The starting design is a 115-residue nanobody directed at the regulatory protein RecX from Actinomycetota. Every structure and outcome described here is computed, and none has been checked by experiment.

Target sequence: MLTHLKARGVEDQVANATIFRLQEAGLVNDLEFAKAWTESRHNHKKISKRVIATELRQKGVEQEQILEALETIDDGAEYQSAFSLAMKKYATMSRLESDVQIRRIQSLLQRKGFAFPVITQVIRDLGIGTEFND

Starting nanobody: QVQLVESGGALVQPGGSLRLSCAASGFTSSDGLMRWYRQAPGKEREWVAGMSTTRGYASYEDSVKGRFTISRDDARNTVYLQMNSLKPEDTAVYYCNVIRGGEYWGQGTQVTVSS

Folding the sequences together gives this model.
């Protein structure tokens, strides 16, 4: 049922609300809810594992089920999400100074809950303010 | 002396495919941030796709995700945009853009998607 809703292109907001209402009604167990929530939040909103874990804990999911749900996001996928968000943000700031660009990208990724090492590597890979010998 | 030259733009039917190329010269290495932009008639230039050359991660504007693929050939210092399932709204002049100590643009290549 949850997979079917997402496969039919249900909008993120509707899908999230539907997932939560099914859990409240007891129509899915906590692990199924956690996996569906994790997929929706990460794939559609690019939210980090850390923030997703906090959200699931606030919704009453036990830690072991949270950890199992988060295993569906590997480290490469998490980095890719951070990089994609940063690239899109960077594209909107072509006239800003490099230090402002870096600060705004850091703020975005911090709000999404990415760890400092991930944020640092993303900014390095974007090359903002890097000098090249050509 | 940095130069970017796009090629591969053409007239294609809806549902068709094209591969754009951006040949870069005047760089001592392929490092940097490589991007594609497009500008439709009467519209502002918009970002389409980008990739870091250091780790190969790519990102796409939502309307092209799943249809377009950015890639590169380090040996030829060339960036590609593979465009599949083309739609009339993809009609635009496509520009190569490189961020590398400064910002560099190519001259553009015309893509027209029409019956």
């Amino acid at each position: 049922m949850l997979t079917h809703l997402k496969a039919r292109g249900v909008e993120d907001q509707v899908a999230n609300a539907t997932i939560f209402r099914l859990q409240e009604a007891g129509l899915v167990n906590d692990l199924e809810f956690a996996k569906a929530w994790t997929e929706s939040r990460h794939n559609h909103k690019k939210i980090s594992k850390r923030v997703i874990a906090t959200e699931l804990r606030q919704k009453g999911v036990e830690q072991e089920q949270i950890l199992e749900a988060l295993e569906t996001i590997d480290d490469g996928a998490e980095y890719q999400s951070a990089f994609s968000l940063a690239m899109k943000k960077y594209a909107t700031m072509s006239r800003l100074e490099s230090d402002v660009q870096i600060r705004r990208i850091q703020s975005l990724l911090q709000r999404k809950g990415f760890a400092f090492p991930v944020i640092t590597q993303v900014i390095r890979d974007l090359g903002i303010g890097t000098e090249f010998n050509d | 002396q940095v130069q970017l030259v796009e090629s591969g733009g053409a007239l294609v039917q809806p549902g068709g495919s094209l591969r754009l190329s951006c040949a870069a010269s005047g760089f001592t290495s392929s490092d940097g941030l490589m991007r594609w932009y497009r500008q439709a008639p009467g519209k502002e230039r918009e970002w389409v796709a980008g990739m870091s050359t250091t780790r190969g991660y790519a990102s796409y504007e939502d309307s092209v995700k799943g249809r377009f693929t950015i890639s590169r050939d380090d040996a030829r210092n060339t960036v590609y945009l593979q465009m599949n399932s083309l739609k009339p709204e993809d009609t635009a002049v496509y520009y190569c853009n490189v961020i590398r100590g400064g910002e560099y643009w190519g001259q553009g290549t015309q893509v027209t998607v029409s019956s």

Numbering runs sequentially along each chain and follows no antibody scheme. The nanobody lies across a helical face of RecX. In CDR2, Tyr57 rests on the target's Tyr79, Gln80 and Phe83, Ser59 sits against the target's Ser84 and Met87, and Ser52, Thr54 and Arg55 gather around the target's Asp125. Leu33 of CDR1 and the framework's Trp47 also cover the target's Met87. Thr28 and Asp31 of CDR1, with Arg100 of CDR3, engage the target's C-terminal tail at Phe132 and Asp134. This design is the current lead until a variant overtakes it.

The first variant pairs Thr54Gly with Arg55Lys in CDR2 and is predicted to be harmless, with no real gain. Thr54's hydrogen bond and Arg55's salt bridge to the target's Asp125 disappear, and Thr28 lets go of the tail. New contacts may compensate: the nanobody's Thr53 bonds to the target's Asp125 backbone to backbone, and its Arg35 reaches the target's Met87. The starting design stays.

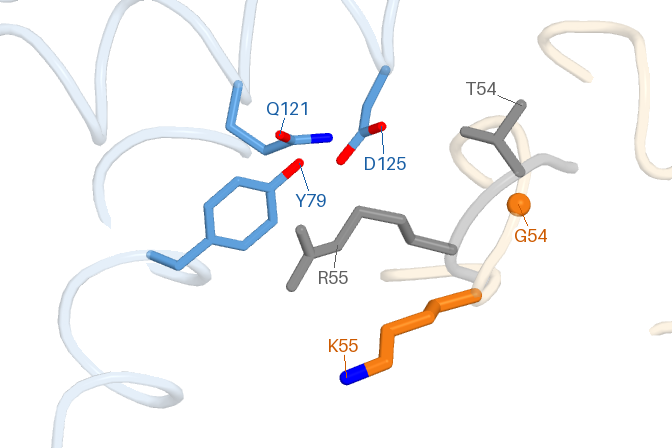
Thr54Gly and Arg55Lys near the target's Tyr79, Gln121 and Asp125, with old side chains in gray, new ones in orange and target residues in blue. The close-ups each come from a single predicted structure, whose polar contacts are dashed; a bond that most other predictions lack is treated as absent in the text.

Phe27Leu in CDR1, with Thr54Val and Tyr57Phe in CDR2, comes out behind in the prediction. Phe27 only grazed the target's Asp134. Valine cannot make Thr54's side-chain hydrogen bond, while phenylalanine keeps Tyr57's ring without its hydroxyl. The variant has no reliable pose, so the cause cannot be traced to any one change.

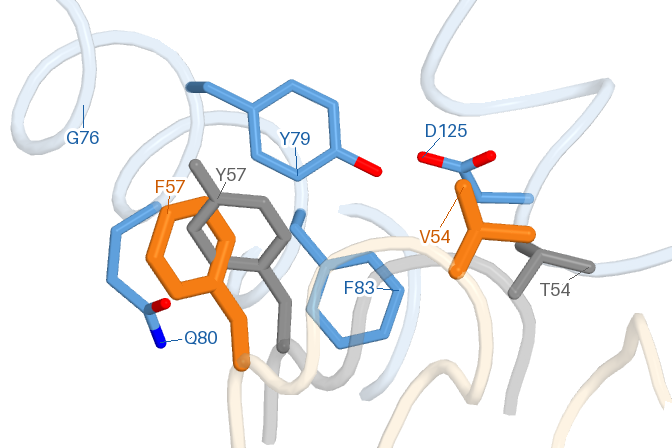
Tyr57Phe and Thr54Val with the target's Tyr79, Gln80, Phe83 and Asp125.

Combining Gly26Asn, Ser52Trp and Arg100Asp, one in each CDR, is predicted to diminish binding greatly, and the model cannot place the nanobody with confidence. Gly26 hardly met the target, but the other changes offer plausible causes. Tryptophan may be too bulky for Ser52's place against the target's Phe83 and Asp125. Aspartate at 100 would replace a salt bridge to the target's Asp134 with a like charge.

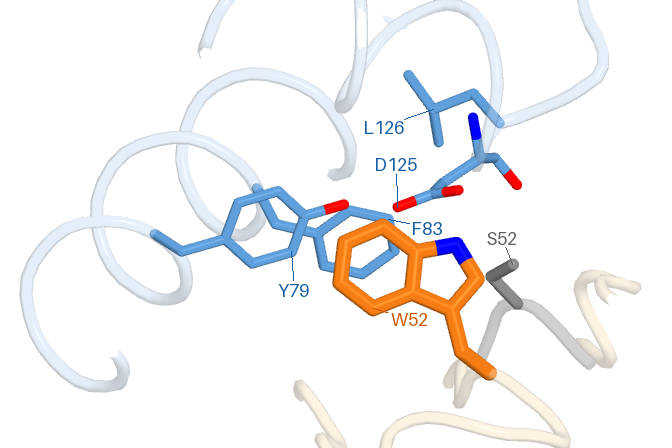
Ser52Trp beside the target's Tyr79, Phe83, Asp125 and Leu126.

For Gly50Ser with Tyr57Asn, both in CDR2, the predicted effect is strongly negative, again without a trustworthy pose. Short, polar asparagine is probably a poor substitute for a ring lying on the target's Tyr79 and Phe83. Serine also adds a side chain where Gly50 just brushed the target's Met87, so either change could be responsible.

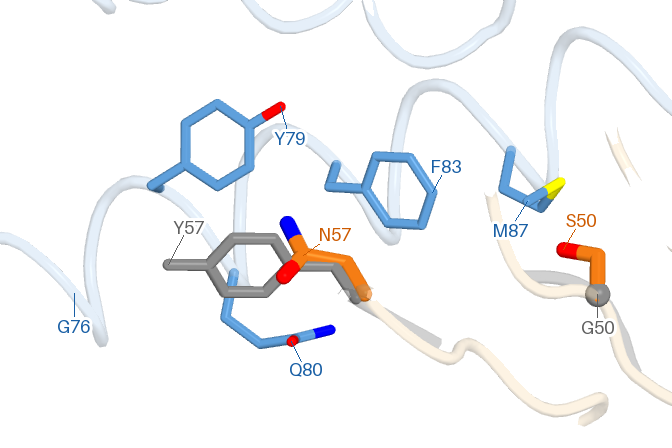
Tyr57Asn and Gly50Ser, laid onto the earlier design's pose, near the target's Tyr79, Gln80, Phe83 and Met87.

Arg55Gly with Tyr57Met, in the same loop, comes out ahead in the prediction. Methionine covers the target's Tyr79, Gln80 and Phe83 as tyrosine did, so this patch does not seem to require a ring. Gly55 gives up arginine's contacts with the target's Gln121 and Asp125. As in the first variant, Thr53 gains a backbone bond to that aspartate and Thr28 releases the tail. Glycine may let the loop settle more easily, though the two changes cannot be judged separately. Both carry forward in the current lead.

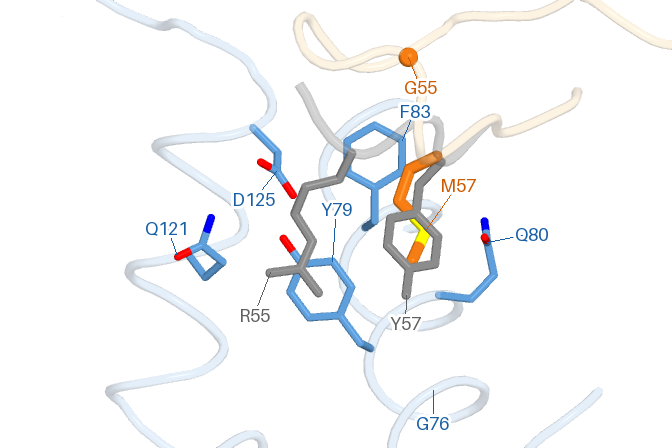
Tyr57Met and Arg55Gly among the target's Tyr79, Gln80, Phe83, Gln121 and Asp125.

Gly32Lys, alone in CDR1, is predicted to boost binding. Neither residue makes a lasting contact with the target, so the effect looks indirect. Thr28 recovers a hydrogen bond to the target's Asp134, and Thr53 now nestles against the target's Asp125. Replacing glycine may steady the loop, and a positive charge could suit the acidic tail. Lys32 joins the current lead.

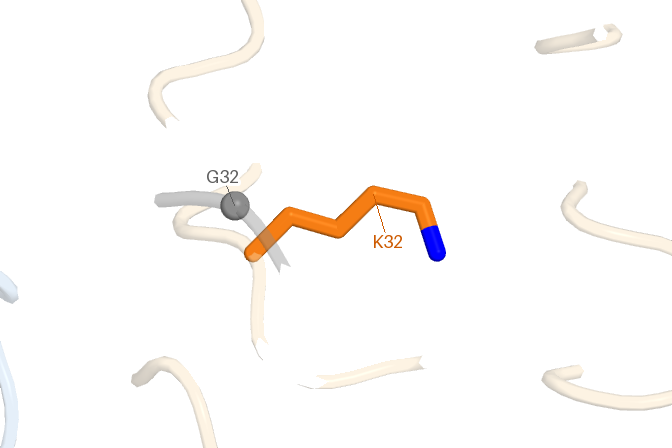
Gly32Lys, with no target residue close enough to be drawn.

Asp31Gly in CDR1, Met57Trp in CDR2 and Ile99Val in CDR3 are together predicted to be helpful. Tryptophan keeps methionine's partners and extends to the target's Gly76, where the lack of a side chain leaves room for a broad ring. Gly31 only skims the target's Phe132, but Lys32 now lies against that ring and forms a salt bridge with the target's Asp134, to which Thr28 also regains its backbone bond. Removing an acid near the acidic tail may favor this arrangement. Val99 remains peripheral. The gain belongs to the set, and all three changes enter the current lead.

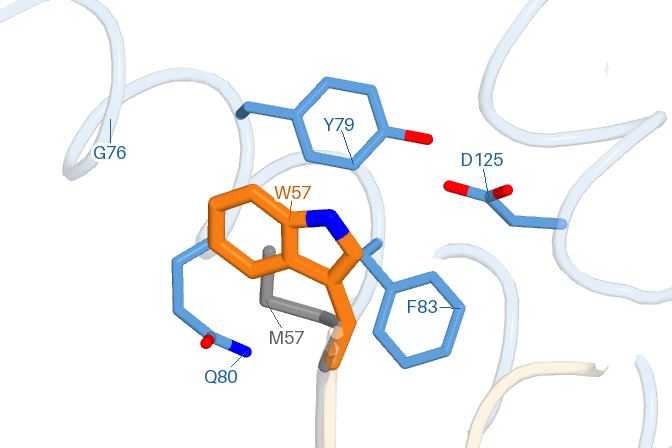
Met57Trp against the target's Gly76, Tyr79, Gln80 and Phe83.

Leu33Val, in CDR1, is predicted to diminish binding. Leucine spans the target's Met87, Tyr90 and Leu126, and the shorter valine misses the tyrosine. The hold on the tail loosens too: Lys32 and Arg100 leave the target's Phe132, and Thr28 loses its backbone bond. A new hydrogen bond from the framework's Tyr37 to the backbone of the target's Ala91 apparently does not make up for this.

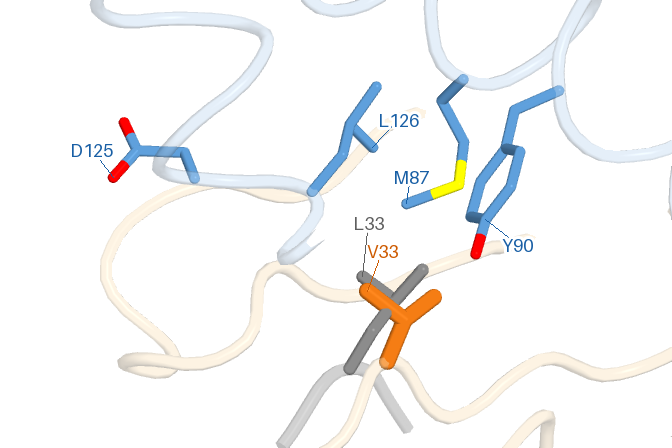
Leu33Val facing the target's Met87, Tyr90 and Leu126.

When Thr28Ile accompanies Leu33Val in CDR1, the variant falls far behind in the prediction. Val33 again misses the target's Tyr90. Isoleucine has no hydroxyl and keeps none of Thr28's bonds to the target's Asp134, while Arg100 loses its bond to that residue's backbone. Since Leu33Val alone costs less, the extra penalty points to Thr28Ile.

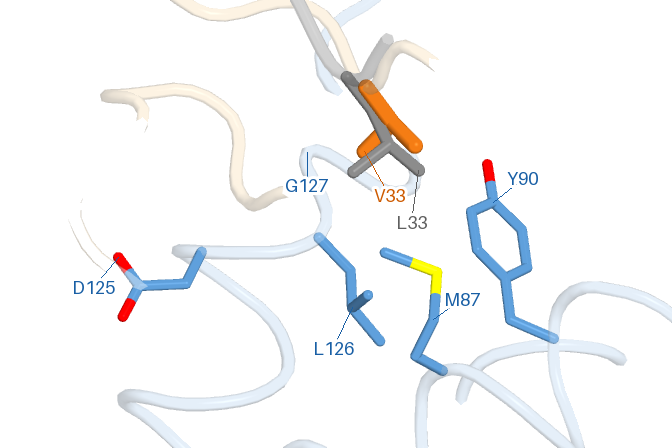
Leu33Val with the target's Met87, Tyr90, Leu126 and Gly127.

The predicted effect of Ser30Arg, also in CDR1, is neutral. Neither side chain engages the target steadily, so extra positive charge in this loop does not appear to help automatically. The current lead keeps serine.

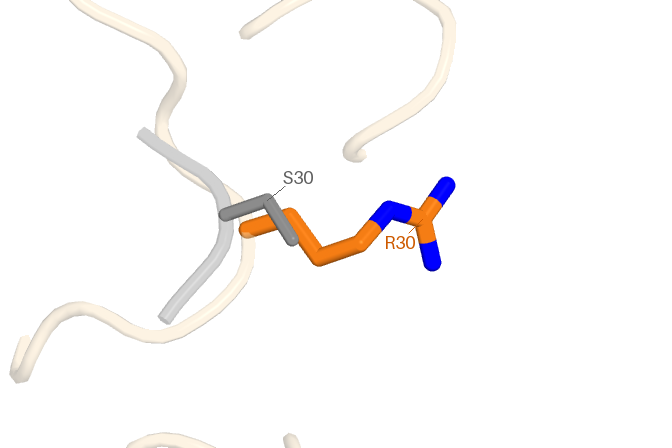
Ser30Arg, with no target residue within drawing range.

Ser59Ala in CDR2 is predicted to be harmless. Alanine fits against the target's Phe83, Ser84 and Met87 just as serine does, but without the hydrogen bond to Ser84. That bond therefore seems dispensable. With nothing gained, the change is not kept.

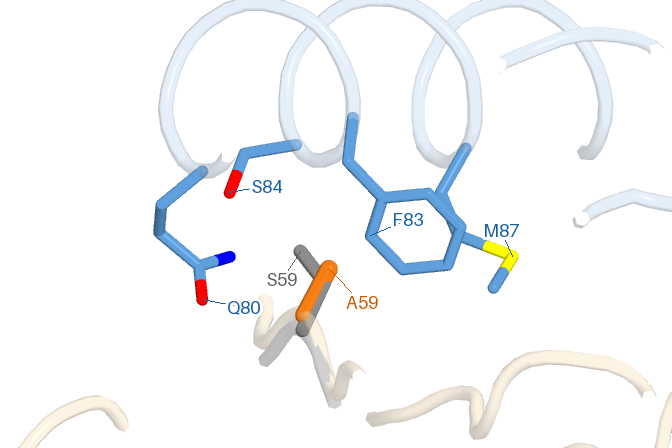
Ser59Ala against the target's Gln80, Phe83, Ser84 and Met87.

Ser30Arg and Leu33Val, joined by Ala58Thr in CDR2, are predicted to be harmful. Arg30 stays clear of the target, and Thr58 preserves alanine's backbone bond to the target's Gln80. Val33 does reach the target's Tyr90 here, so losing that contact cannot fully explain valine's poor showing. Lys32 shifts from the target's Phe132 to Glu131 and Asn133, Thr28 loses its backbone bond, and Trp57 leaves the target's Gly76. The smaller side chain at 33 may alter how the whole nanobody is seated.

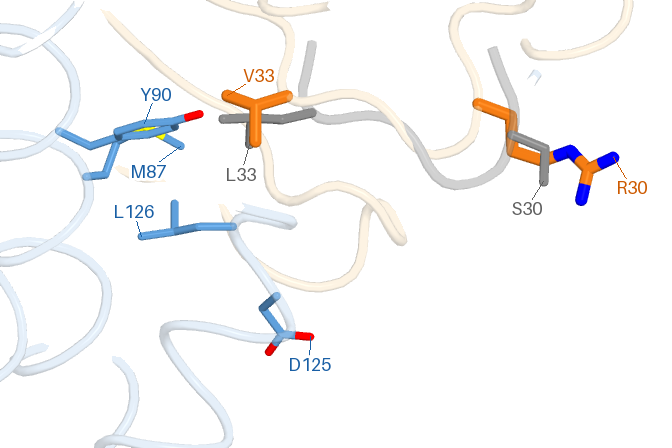
Leu33Val and Ser30Arg, shown with the target's Met87, Tyr90 and Leu126.

Arg35Ile, at the end of CDR1, comes out behind in the prediction. Isoleucine keeps arginine's contact with the target's Met87 and adds Tyr90, but Lys32 and Arg100 both lose their salt bridges to the target's Asp134. The added hydrophobic contact seems to be worth less than the hold on the tail. The contacts do not show how the change disturbs that site.

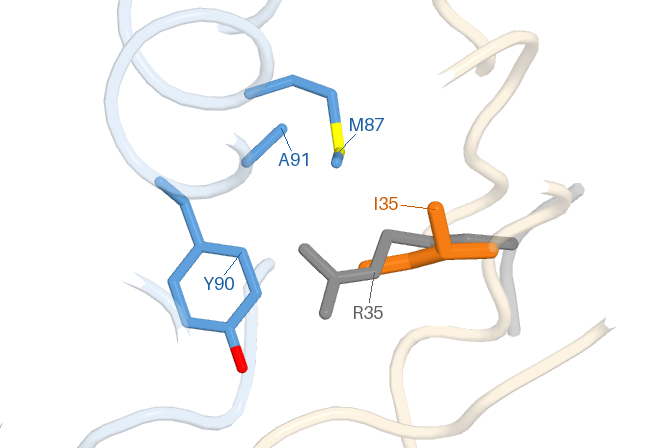
Arg35Ile next to the target's Met87, Tyr90 and Ala91.

For Thr28Ile, Leu33Val and Ala58Thr together, the predicted effect is heavily negative. Ile28 again abandons the target's Asp134, Val33 falls short of the target's Tyr90, and Arg100 loses part of its grip on the tail. Thr58 retains the backbone bond to the target's Gln80. The result resembles the earlier Thr28Ile and Leu33Val pair, suggesting that position 58 contributes little to the drop.

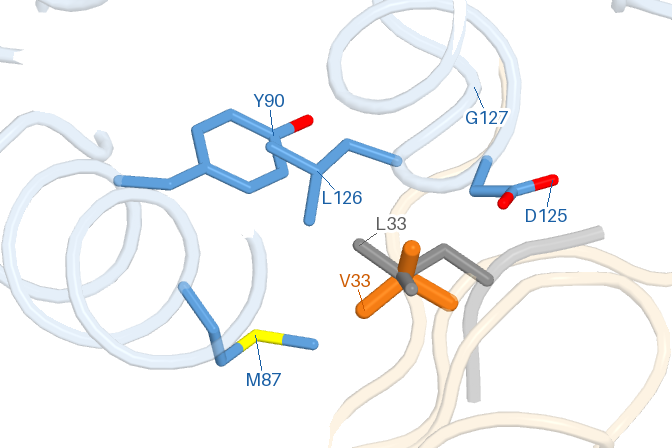
Leu33Val near the target's Met87, Tyr90, Asp125 and Leu126.

Ser59Arg, in CDR2, is predicted to be very harmful, and no dependable pose emerges. Serine sits close against the target's Phe83, Ser84 and Met87. Since alanine is tolerated there, arginine's length or charge is a likelier problem than the missing hydroxyl.

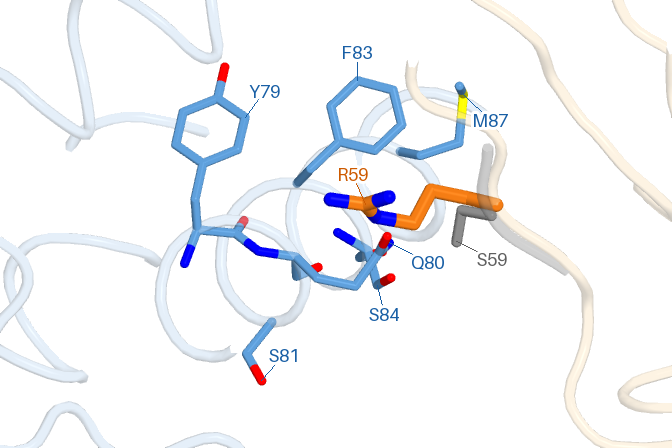
Ser59Arg, laid onto the earlier design's pose, by the target's Gln80, Phe83, Ser84 and Met87.

Ser52Gly, in the same loop, comes out level in the prediction. Serine's packing on the target's Phe83 and Asp125 fades to a light touch, so this side chain apparently contributes little. The current lead is unchanged.

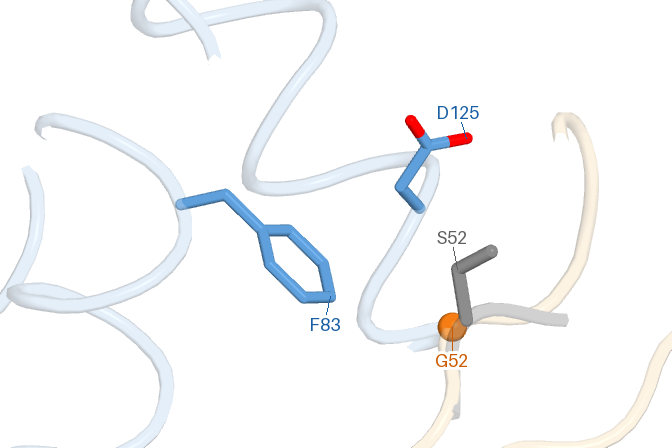
Ser52Gly beside the target's Phe83 and Asp125.

Ser59Phe is predicted to diminish binding sharply and yields no convincing pose. A ring might seem suited to the target's Phe83 and Met87, yet it fares as poorly as arginine. With both large residues disfavored and both small ones accepted, lack of space is the simplest explanation.

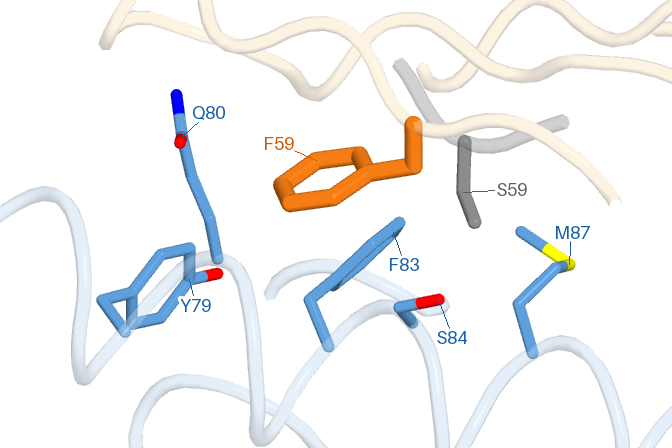
Ser59Phe with the target's Tyr79, Gln80, Phe83, Ser84 and Met87.

The best design overall is the current lead, which differs from the start by Asp31Gly, Gly32Lys, Arg55Gly, Tyr57Trp and Ile99Val. It comes out far ahead of the starting design in the prediction, although its modelled interface is only moderately confident.

Final nanobody: QVQLVESGGALVQPGGSLRLSCAASGFTSSGKLMRWYRQAPGKEREWVAGMSTTGGWASYEDSVKGRFTISRDDARNTVYLQMNSLKPEDTAVYYCNVVRGGEYWGQGTQVTVSS

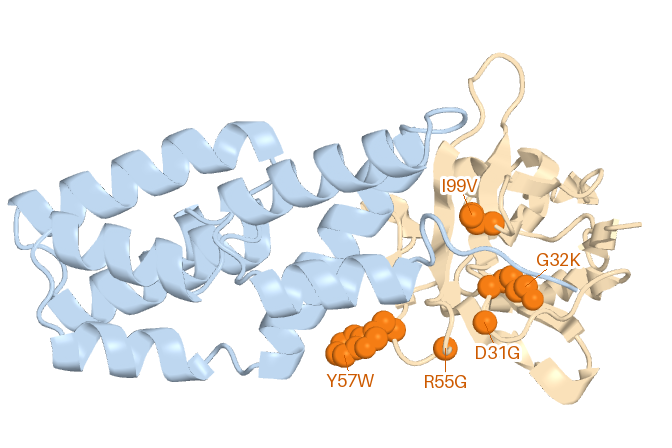
The whole final complex, with the target in pale blue, the nanobody in pale orange and the side chains that differ from the start as orange spheres.

On the helical face of RecX, the predictions favor a large, mostly nonpolar side chain at nanobody position 57, spread over the target's Gly76, Tyr79, Gln80 and Phe83. Tryptophan fills that role in the best design, though it was never tried alone. They favor leucine over valine at 33, against the target's Met87, Tyr90 and Leu126, and serine or alanine at 59. The target's Asp125 can be met through the backbone of the nanobody's Thr53, with no salt bridge from position 55.

At the target's Phe132 and Asp134, the predictions favor polar and basic partners: Thr28 for hydrogen bonds, and Lys32 and Arg100 for packing and salt bridges. Arg35 is worth keeping, as it appears to support those salt bridges indirectly. The changes to avoid are bulk at 59, valine at 33 and isoleucine at 28 or 35. Tryptophan at 52, asparagine at 57 and an acid at 100 are also suspect, though each was seen only alongside other changes.